Nanobody designs against a Bacillaceae nucleotidyltransferase

The target is a nucleotidyltransferase from Bacillaceae, a member of a family of enzymes that transfer nucleotide groups; the chain used may be one domain of the full protein. The binder is a nanobody of 125 residues. Structures and outcomes on this page were all computed, not measured, so experiments might tell a different story.

Target sequence: MIIPKNVNDQIVEISQKSPCIKKVVLFGSRAYGDNKERSDIDLAVFAPEISQREWAKFIELIDESLETLLKIDLVLWETAPEKLKEEIKKCHYVLYEK

Starting nanobody: QVQLVESGGGSVQAGGSLRLSCAASGNTSSLSNMGWFRQGPGKEREGVASILIFVSPAYYTDSVKGRFTISQDNAKNTIYLQMNSLKPEDTAMYFCAGTDALFYSVDKPEYYSYWGRGTQVTVSS

Modelled complex:
């Protein structure tokens, strides 16, 4: 598994309970498969109608709920820089899609 | 276009405090995240603190938690970094950064589009 199974399951559960979230993808070193044990988990979140306040609540749920010592980095797809979007399009793994 | 200008750097003895400021100008209504990075001599740039503009959750790298506080004054389009209990290892050029991206991270410089020139902080033993 590219990320720990319990973490994957927790991301899916939180996303299912968050109506604004349409898709979550893994990118970065873990998607390439050249990650180290302690590499960050880099996630892009697709949520075209999410407000800044709803985004902050989603972050809070992730921070409170995930049972891991690994750092979780999140970016909202719709606001990501174009160069980052191109990187993500080239290599990603879909964890959740509504 | 957004311009970022840092101020408040200087020299201080270990245990001392400094307050950095970063004023944003230009099209600042698009900014969603701002933060502070630092780069010591011969080292890579590292994240220090990040804040979501207007909603104010703040994030810190572990080495500064409990000592540094990021805050914002949205009326002045300015963020601050209050640095207490300074240590020699905090010596670095400190950079303000900003972006219109929404994210949760403190240490991803590639997510930021706008950067200040930096302000030097030197902490002596």
């Amino acid at each position: 598994m590219i990320i720990p199974k319990n973490v994957n399951d927790q991301i899916v559960e939180i996303s299912q309970k968050s109506p604004c979230i349409k898709k979550v993808v893994l990118f970065g070193s873990r998607a390439y498969g050249d990650n180290k044990e302690r590499s960050d988990i880099d996630l892009a979140v697709f949520a075209p109608e999410i407000s800044q306040r709803e985004w902050a609540k989603f972050i809070e749920l992730i921070d409170e709920s995930l049972e891991t010592l690994l750092k979780i980095d999140l970016v909202l797809w719709e606001t990501a820089p174009e160069k980052l979007k191109e990187e993500i399009k080239k290599c990603h793994y879909v964890l959740y899609e509504k | 276009q957004v311009q970022l200008v840092e101020s408040g750097g200087g020299s201080v003895q270990a245990g001392g405090s400094l307050r950095l400021s970063c004023a944003a100008s230009g099209n600042t209504s698009s900014l969603s995240n701002m933060g502070w990075f630092r780069q010591g001599p011969g080292k890579e740039r590292e994240g220090v603190a990040s804040i979501l503009i207007f909603v104010s959750p703040a994030y810190y790298t572990d080495s500064v938690k409990g000592r540094f506080t990021i805050s914002q004054d949205n009326a002045k389009n300015t963020i601050y970094l209050q640095m207490n209990s300074l240590k020699p290892e905090d010596t670095a050029m400190y950079f303000c950064a900003g972006t219109d991206a929404l994210f949760y991270s403190v240490d991803k410089p590639e997510y930021y589009s706008y950067w200040g020139r930096g302000t030097q902080v030197t902490v002596s033993s």

Residues are numbered sequentially along each chain, not by an antibody scheme. The site on the target combined a helical surface (Q52, W55, A56, I59, D63), a strand edge with nonpolar residues (L74, V75, L76), and an acidic patch (D40, D42, D73) with K71 nearby. In the starting model, CDR2 of the nanobody lay over the helical surface. CDR3 ran along the strand, where the backbones of L102 and Y104 hydrogen-bonded with those of L76 and L74, and its K108 formed salt bridges with the acidic patch. This starting nanobody was the first baseline.

1. The first design carried the substitution L52A in CDR2. L52 had packed against W55 and A56 of the target. If we introduced L52A, what we would see, by prediction, was steady binding, and the baseline stayed as it was. A52 made no lasting contact, and binder Y59 lost its packing on I59, while binder F54 gained packing on Q52. That new contact may have offset some of the loss.

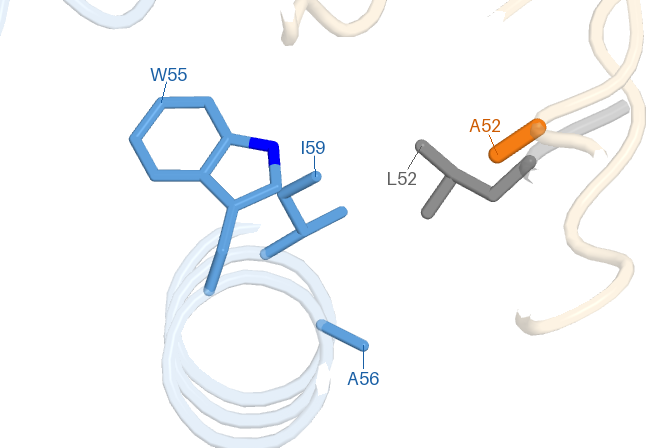
Close-up of L52A, with the old side chain in gray, the new one in orange and target residues W55, A56 and I59 in blue. In every panel, a dashed line is a polar contact in that particular model; the text counts only contacts that most of the models share.

2. Next came Y111N, near the end of CDR3. The tyrosine had packed on V75 and L84 of the target. For the Y111N variant, the predicted binding affinity declined sharply, so the substitution was dropped. The model could not settle on a placement for this design, leaving no new contacts to read. Asparagine is smaller and more polar than tyrosine, and probably covered these nonpolar residues poorly.

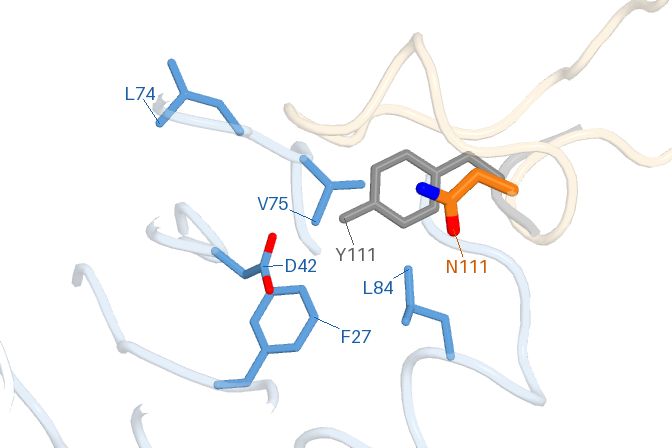
Close-up of Y111N, laid onto the earlier design's pose, with target residues F27, D42, L74, V75 and L84.

3. L52D returned to the CDR2 leucine that sat on W55 and A56. Given L52D, the model expected binding that was greatly diminished, and the baseline was kept. Again the nanobody had no reliable modelled position. A likely reason is that aspartate put a negative charge where the target offered a largely nonpolar surface; the uncharged alanine had been tolerated at the same position.

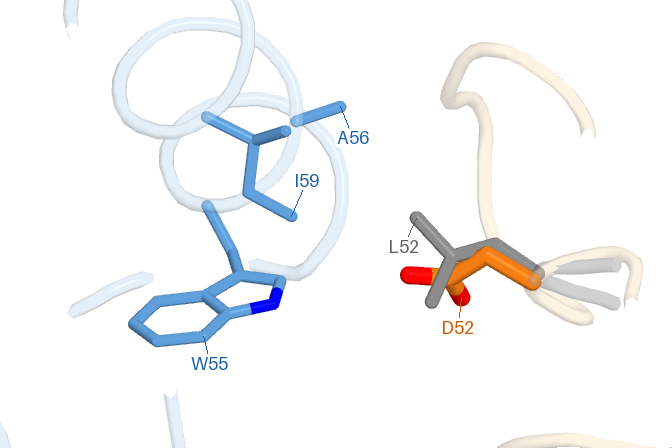
Close-up of L52D, laid onto the earlier design's pose, with target residues W55, A56 and I59.

4. D107N removed a negative charge from CDR3. D107 had no steady contact with the target, although its neighbor K108 bridged to D40, D42 and D73. In the D107N variant, the binder's modelled hold on the target was essentially unchanged, and the baseline stood. N107 made no steady contact either, and K108 lost its salt bridge with D40. Its remaining acidic partners may have been enough.

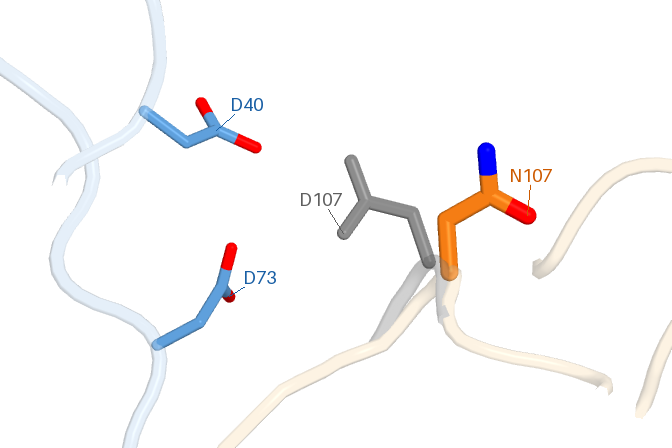
Close-up of D107N, with target residues D40 and D73.

5. I53Y placed a large aromatic residue in CDR2, where I53 had only grazed Q52 of the target. Per the model, I53Y probably left recognition of the target intact, and it was not carried forward. Y53 found no steady partner. Elsewhere, binder D107 gained a salt bridge with K71, while L52 lost its packing on W55 and Y59 its packing on I59. Position 53 probably lay too far out for its side chain to matter much.

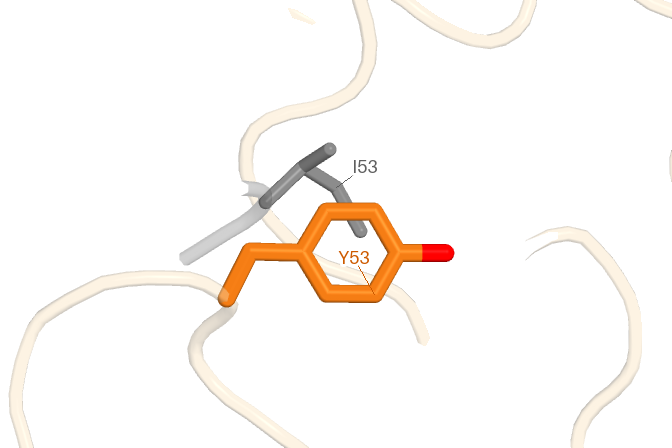
Close-up of I53Y, where no target residue is close enough to be drawn.

6. Y104I changed a central CDR3 residue. Y104 had packed on I59 and L74, hydrogen-bonded to D63, and paired with L74 through its backbone. The predicted outcome of Y104I for engagement of the target was a large loss, so Y104 was retained. No dependable pose emerged. Isoleucine is shorter than tyrosine and branched close to the backbone, so it may have filled this space less well.

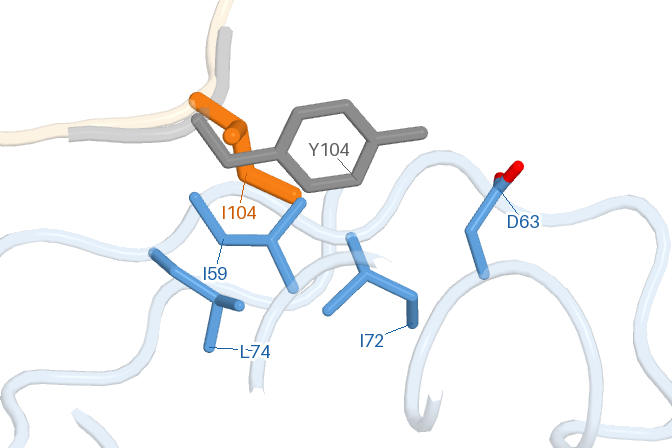
Close-up of Y104I, with target residues I59, D63, I72 and L74.

7. S105T added a methyl group to a CDR3 serine that packed on and hydrogen-bonded to D73 of the target. If we introduced S105T, what we would see, according to the model, was steady binding; the baseline did not change. T105 kept both contacts with D73, though K108 lost its salt bridge with D40. Threonine keeps the hydroxyl group, which probably explains why the exchange was tolerated.

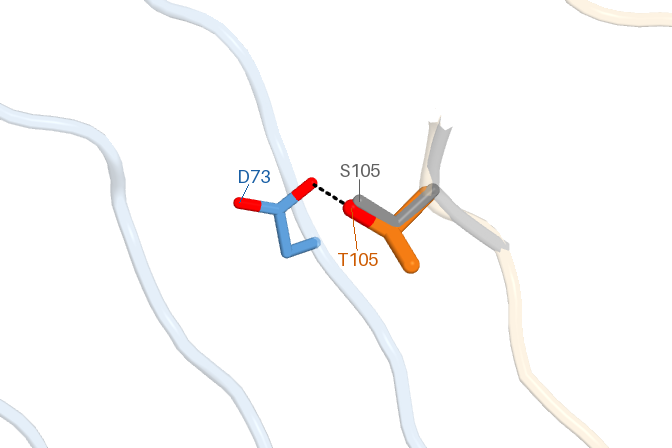
Close-up of S105T, with target residue D73.

8. Y104V tested a still smaller branched residue in place of the tyrosine that touched I59, D63 and L74. For the Y104V variant, the predicted binding affinity fell by a wide margin, and the baseline kept its tyrosine. The model had no trustworthy placement to offer. As with isoleucine, a short, branched side chain was probably a poor substitute here.

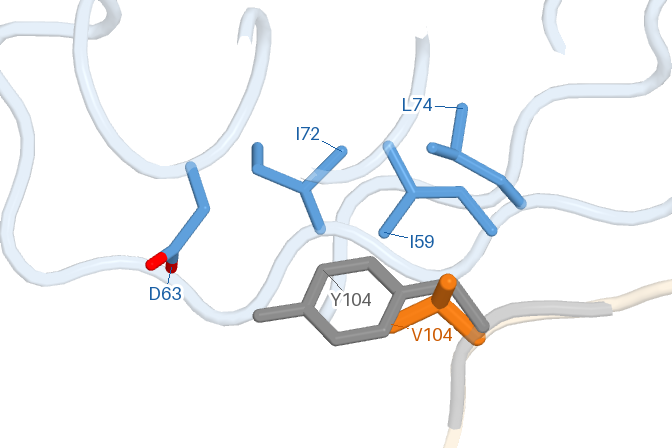
Close-up of Y104V, with target residues I59, D63, I72 and L74.

9. Y104H kept an aromatic ring at the same position but made it smaller. Given Y104H, the model expected binding that was about unaltered, so the baseline remained. H104 packed on I59, D63 and L74, hydrogen-bonded to D63, and kept the backbone pairing with L74. Histidine is both aromatic and polar, which probably let it stand in for tyrosine.

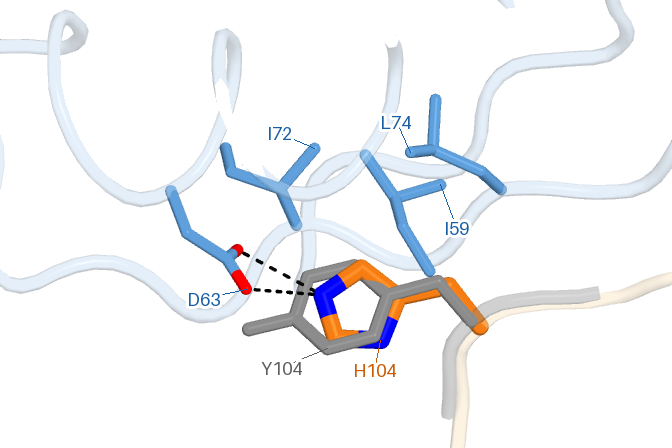
Close-up of Y104H, with target residues I59, D63, I72 and L74.

10. A101Y put a bulky ring at the start of the CDR3 contact stretch, where A101 had packed on T79 of the target. In the A101Y variant, the binder's predicted hold on the target was far weaker, and the alanine stayed. The design had no convincing modelled pose. The simplest inference is size: there may have been no room for a tyrosine beside T79.

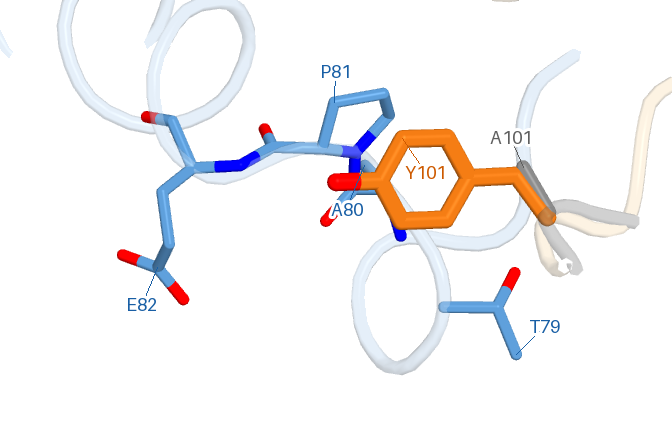
Close-up of A101Y, laid onto the earlier design's pose, with target residues T79, A80, P81 and E82.

11. P57L replaced a CDR2 proline that only brushed A56 of the target. Per the model, P57L probably enhanced recognition of the target, and by a large margin, so it became part of the new baseline. L57 itself made only slight contact with I59. F54 gained packing on Q52, while L52 lost its packing on W55. These modest shifts do not explain so large a predicted gain.

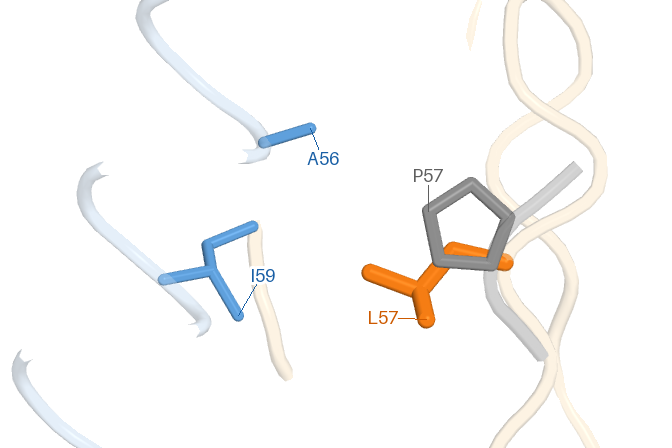
Close-up of P57L, with target residues A56 and I59.

12. Y104K was built on the baseline carrying L57. There Y104 packed on I59, D63 and L74 and hydrogen-bonded to D63. The predicted outcome of Y104K for engagement of the target was a plain improvement, and K104 joined L57 in the baseline. K104 packed on I59 and L74, formed a salt bridge with D63, and hydrogen-bonded to the backbone of I72; its own backbone pairing with L74 remained. Y59 also gained a hydrogen bond to D63. A long, flexible, positively charged side chain probably suited this mix of nonpolar and acidic neighbors.

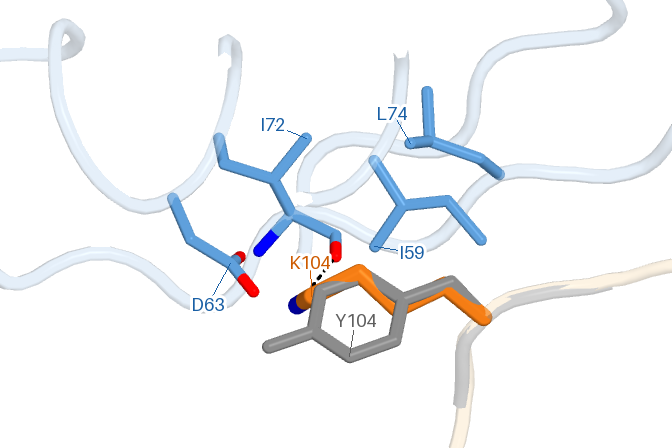
Close-up of Y104K, with target residues I59, D63, I72 and L74.

13. K104F exchanged that lysine, with its links to D63 and I72, for an aromatic residue. If we introduced K104F, what we would see, on the model's evidence, was much looser binding, so K104 was kept. F104 still packed on I59, D63 and L74 and kept the backbone pairing, but the salt bridge was gone. V55 lost A56, Y59 its hydrogen bond to D63, and K108 its salt bridge with D73. A rigid ring with no polar group to offer D63 was probably a poor fit.

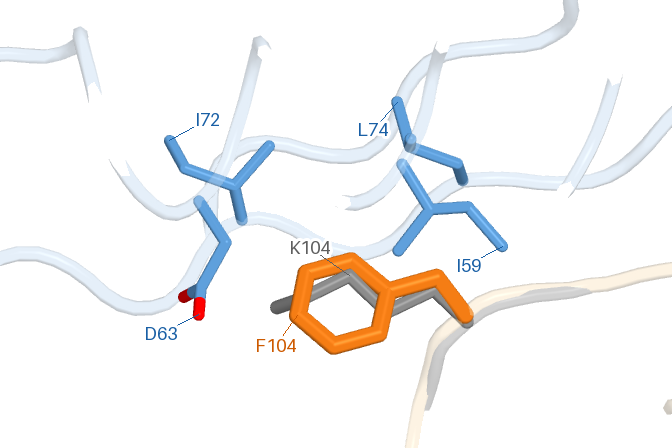
Close-up of K104F, with target residues I59, D63, I72 and L74.

14. A101N revisited the alanine packed on T79, this time with a mid-sized polar residue. For the A101N variant, the predicted binding affinity dropped steeply, and the baseline kept A101. No firm pose was found. Asparagine is much smaller than tyrosine but still larger than alanine, so tight space near T79 remains a reasonable inference.

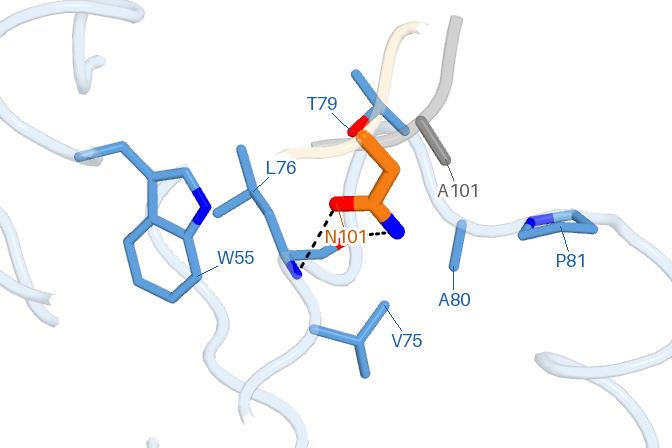
Close-up of A101N, with target residues W55, V75, L76, T79, A80 and P81.

15. F103I changed a CDR3 phenylalanine that packed on V75 of the target. Given F103I, the model expected binding that was plainly improved, and I103 entered the baseline beside L57 and K104. I103 still packed on V75, and its backbone gained a hydrogen bond to W55. D107 now bridged to K71 but also sat near D40 and D73, which share its negative charge. The smaller nonpolar side chain may simply have fitted better against V75.

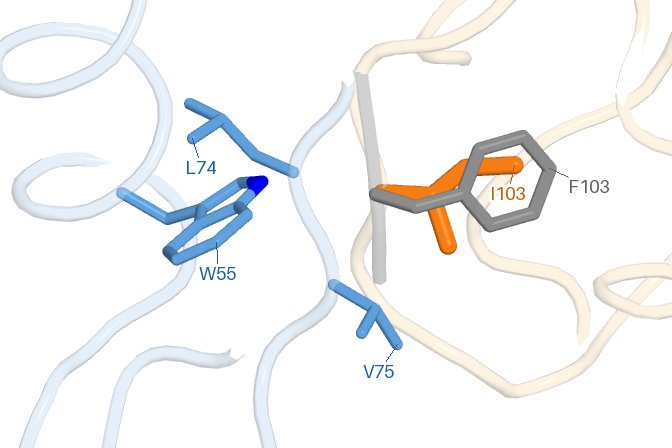
Close-up of F103I, with target residues W55, L74 and V75.

16. D107N was tried again, now that D107 had a salt bridge with K71 and two acidic neighbors, D40 and D73. In the D107N variant, the binder's modelled hold on the target was about the same, and D107 stayed. N107 had no steady contact; the I103 backbone lost its hydrogen bond to W55, and K108 its salt bridge with D40. Losing the attraction to K71 and the repulsion from the acids may have roughly cancelled.

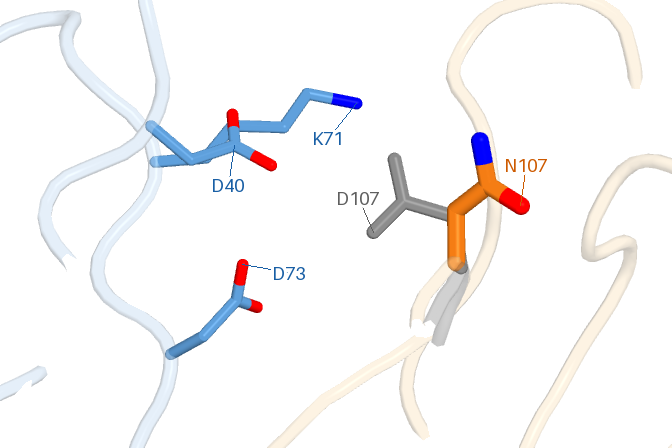
Close-up of D107N, with target residues D40, K71 and D73.

17. S32N was the one substitution in CDR1, where S32 had barely met Q52 of the target. Per the model, S32N probably left recognition of the target intact, and the baseline was unchanged. N32 did form a hydrogen bond to Q52. One added polar contact may have brought little net benefit, since these groups could otherwise bond with water.

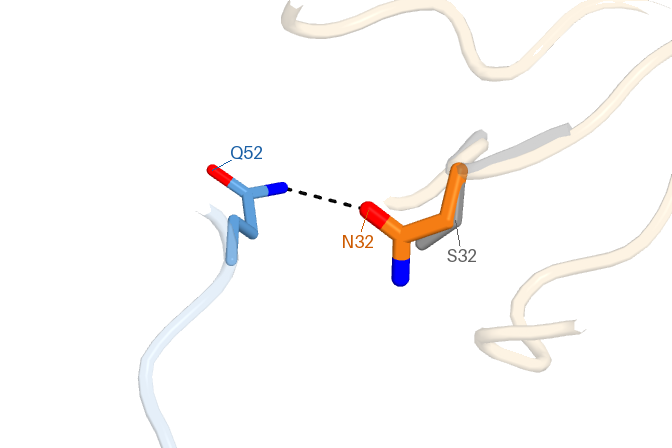
Close-up of S32N, with target residue Q52.

18. K104M replaced the lysine that bridged to D63 with an uncharged residue of similar length. The predicted outcome of K104M for engagement of the target was no real change, so K104 remained. M104 packed on I59, I72 and L74 and kept the backbone pairing. The salt bridge and the Y59 hydrogen bond to D63 were lost, as was V55 packing on A56, while D107 no longer sat close to D40. Length and flexibility probably counted for much here, and the charge was not indispensable.

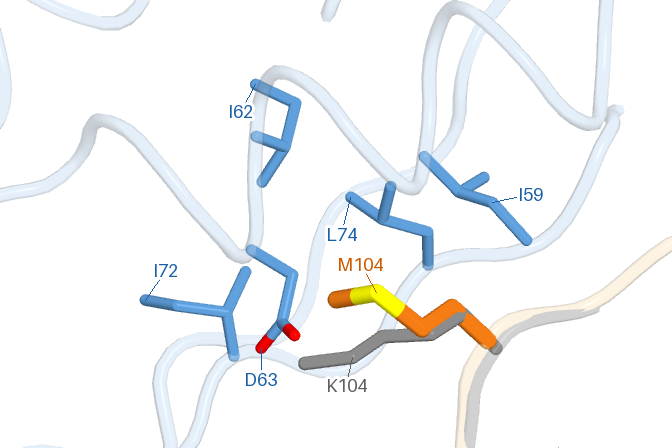
Close-up of K104M, with target residues I59, I62, D63, I72 and L74.

The best design overall was therefore the baseline carrying P57L, Y104K and F103I, predicted to bind far better than the starting nanobody.

Final nanobody: QVQLVESGGGSVQAGGSLRLSCAASGNTSSLSNMGWFRQGPGKEREGVASILIFVSLAYYTDSVKGRFTISQDNAKNTIYLQMNSLKPEDTAMYFCAGTDALIKSVDKPEYYSYWGRGTQVTVSS

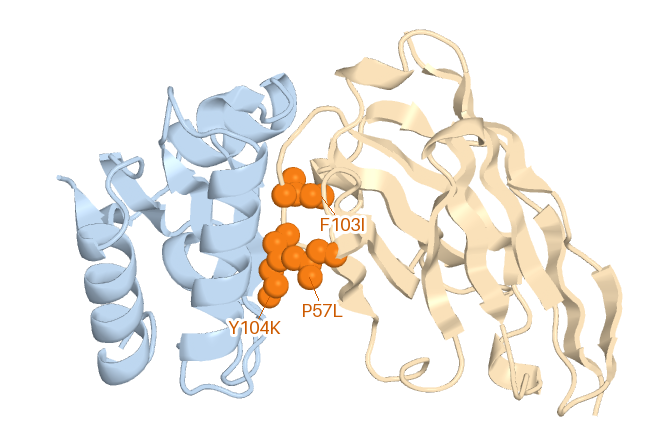
The whole final complex, with the target in pale blue, the binder in pale orange and the side chains that differ from the start as orange spheres.

What this target wants from a binder, as far as the predictions go, is a CDR3 that lies along the strand and a CDR2 that covers the helical surface. At position 104, they favor a long, flexible side chain that can lie over I59 and L74. Lysine also reached D63, but methionine did about as well; histidine matched tyrosine, while isoleucine, valine and phenylalanine fared badly. Position 101 favors alanine, and both larger residues tried there were heavily penalized. Position 103 favors isoleucine over phenylalanine against V75, and position 111 favors tyrosine over asparagine against V75 and L84.

In CDR2, position 52 tolerates alanine but not aspartate, so a negative charge facing W55 and A56 is best avoided. Leucine at 57 is strongly favored over proline, for reasons the contacts leave open. Serine or threonine at 105 can serve D73. K108 suits the acidic patch by its charge, although it was never varied; nor was L102, which packs on Q52, W55 and L76. Positions 32, 53 and 107 appear forgiving of the changes tried, and new contacts there brought no clear predicted gain.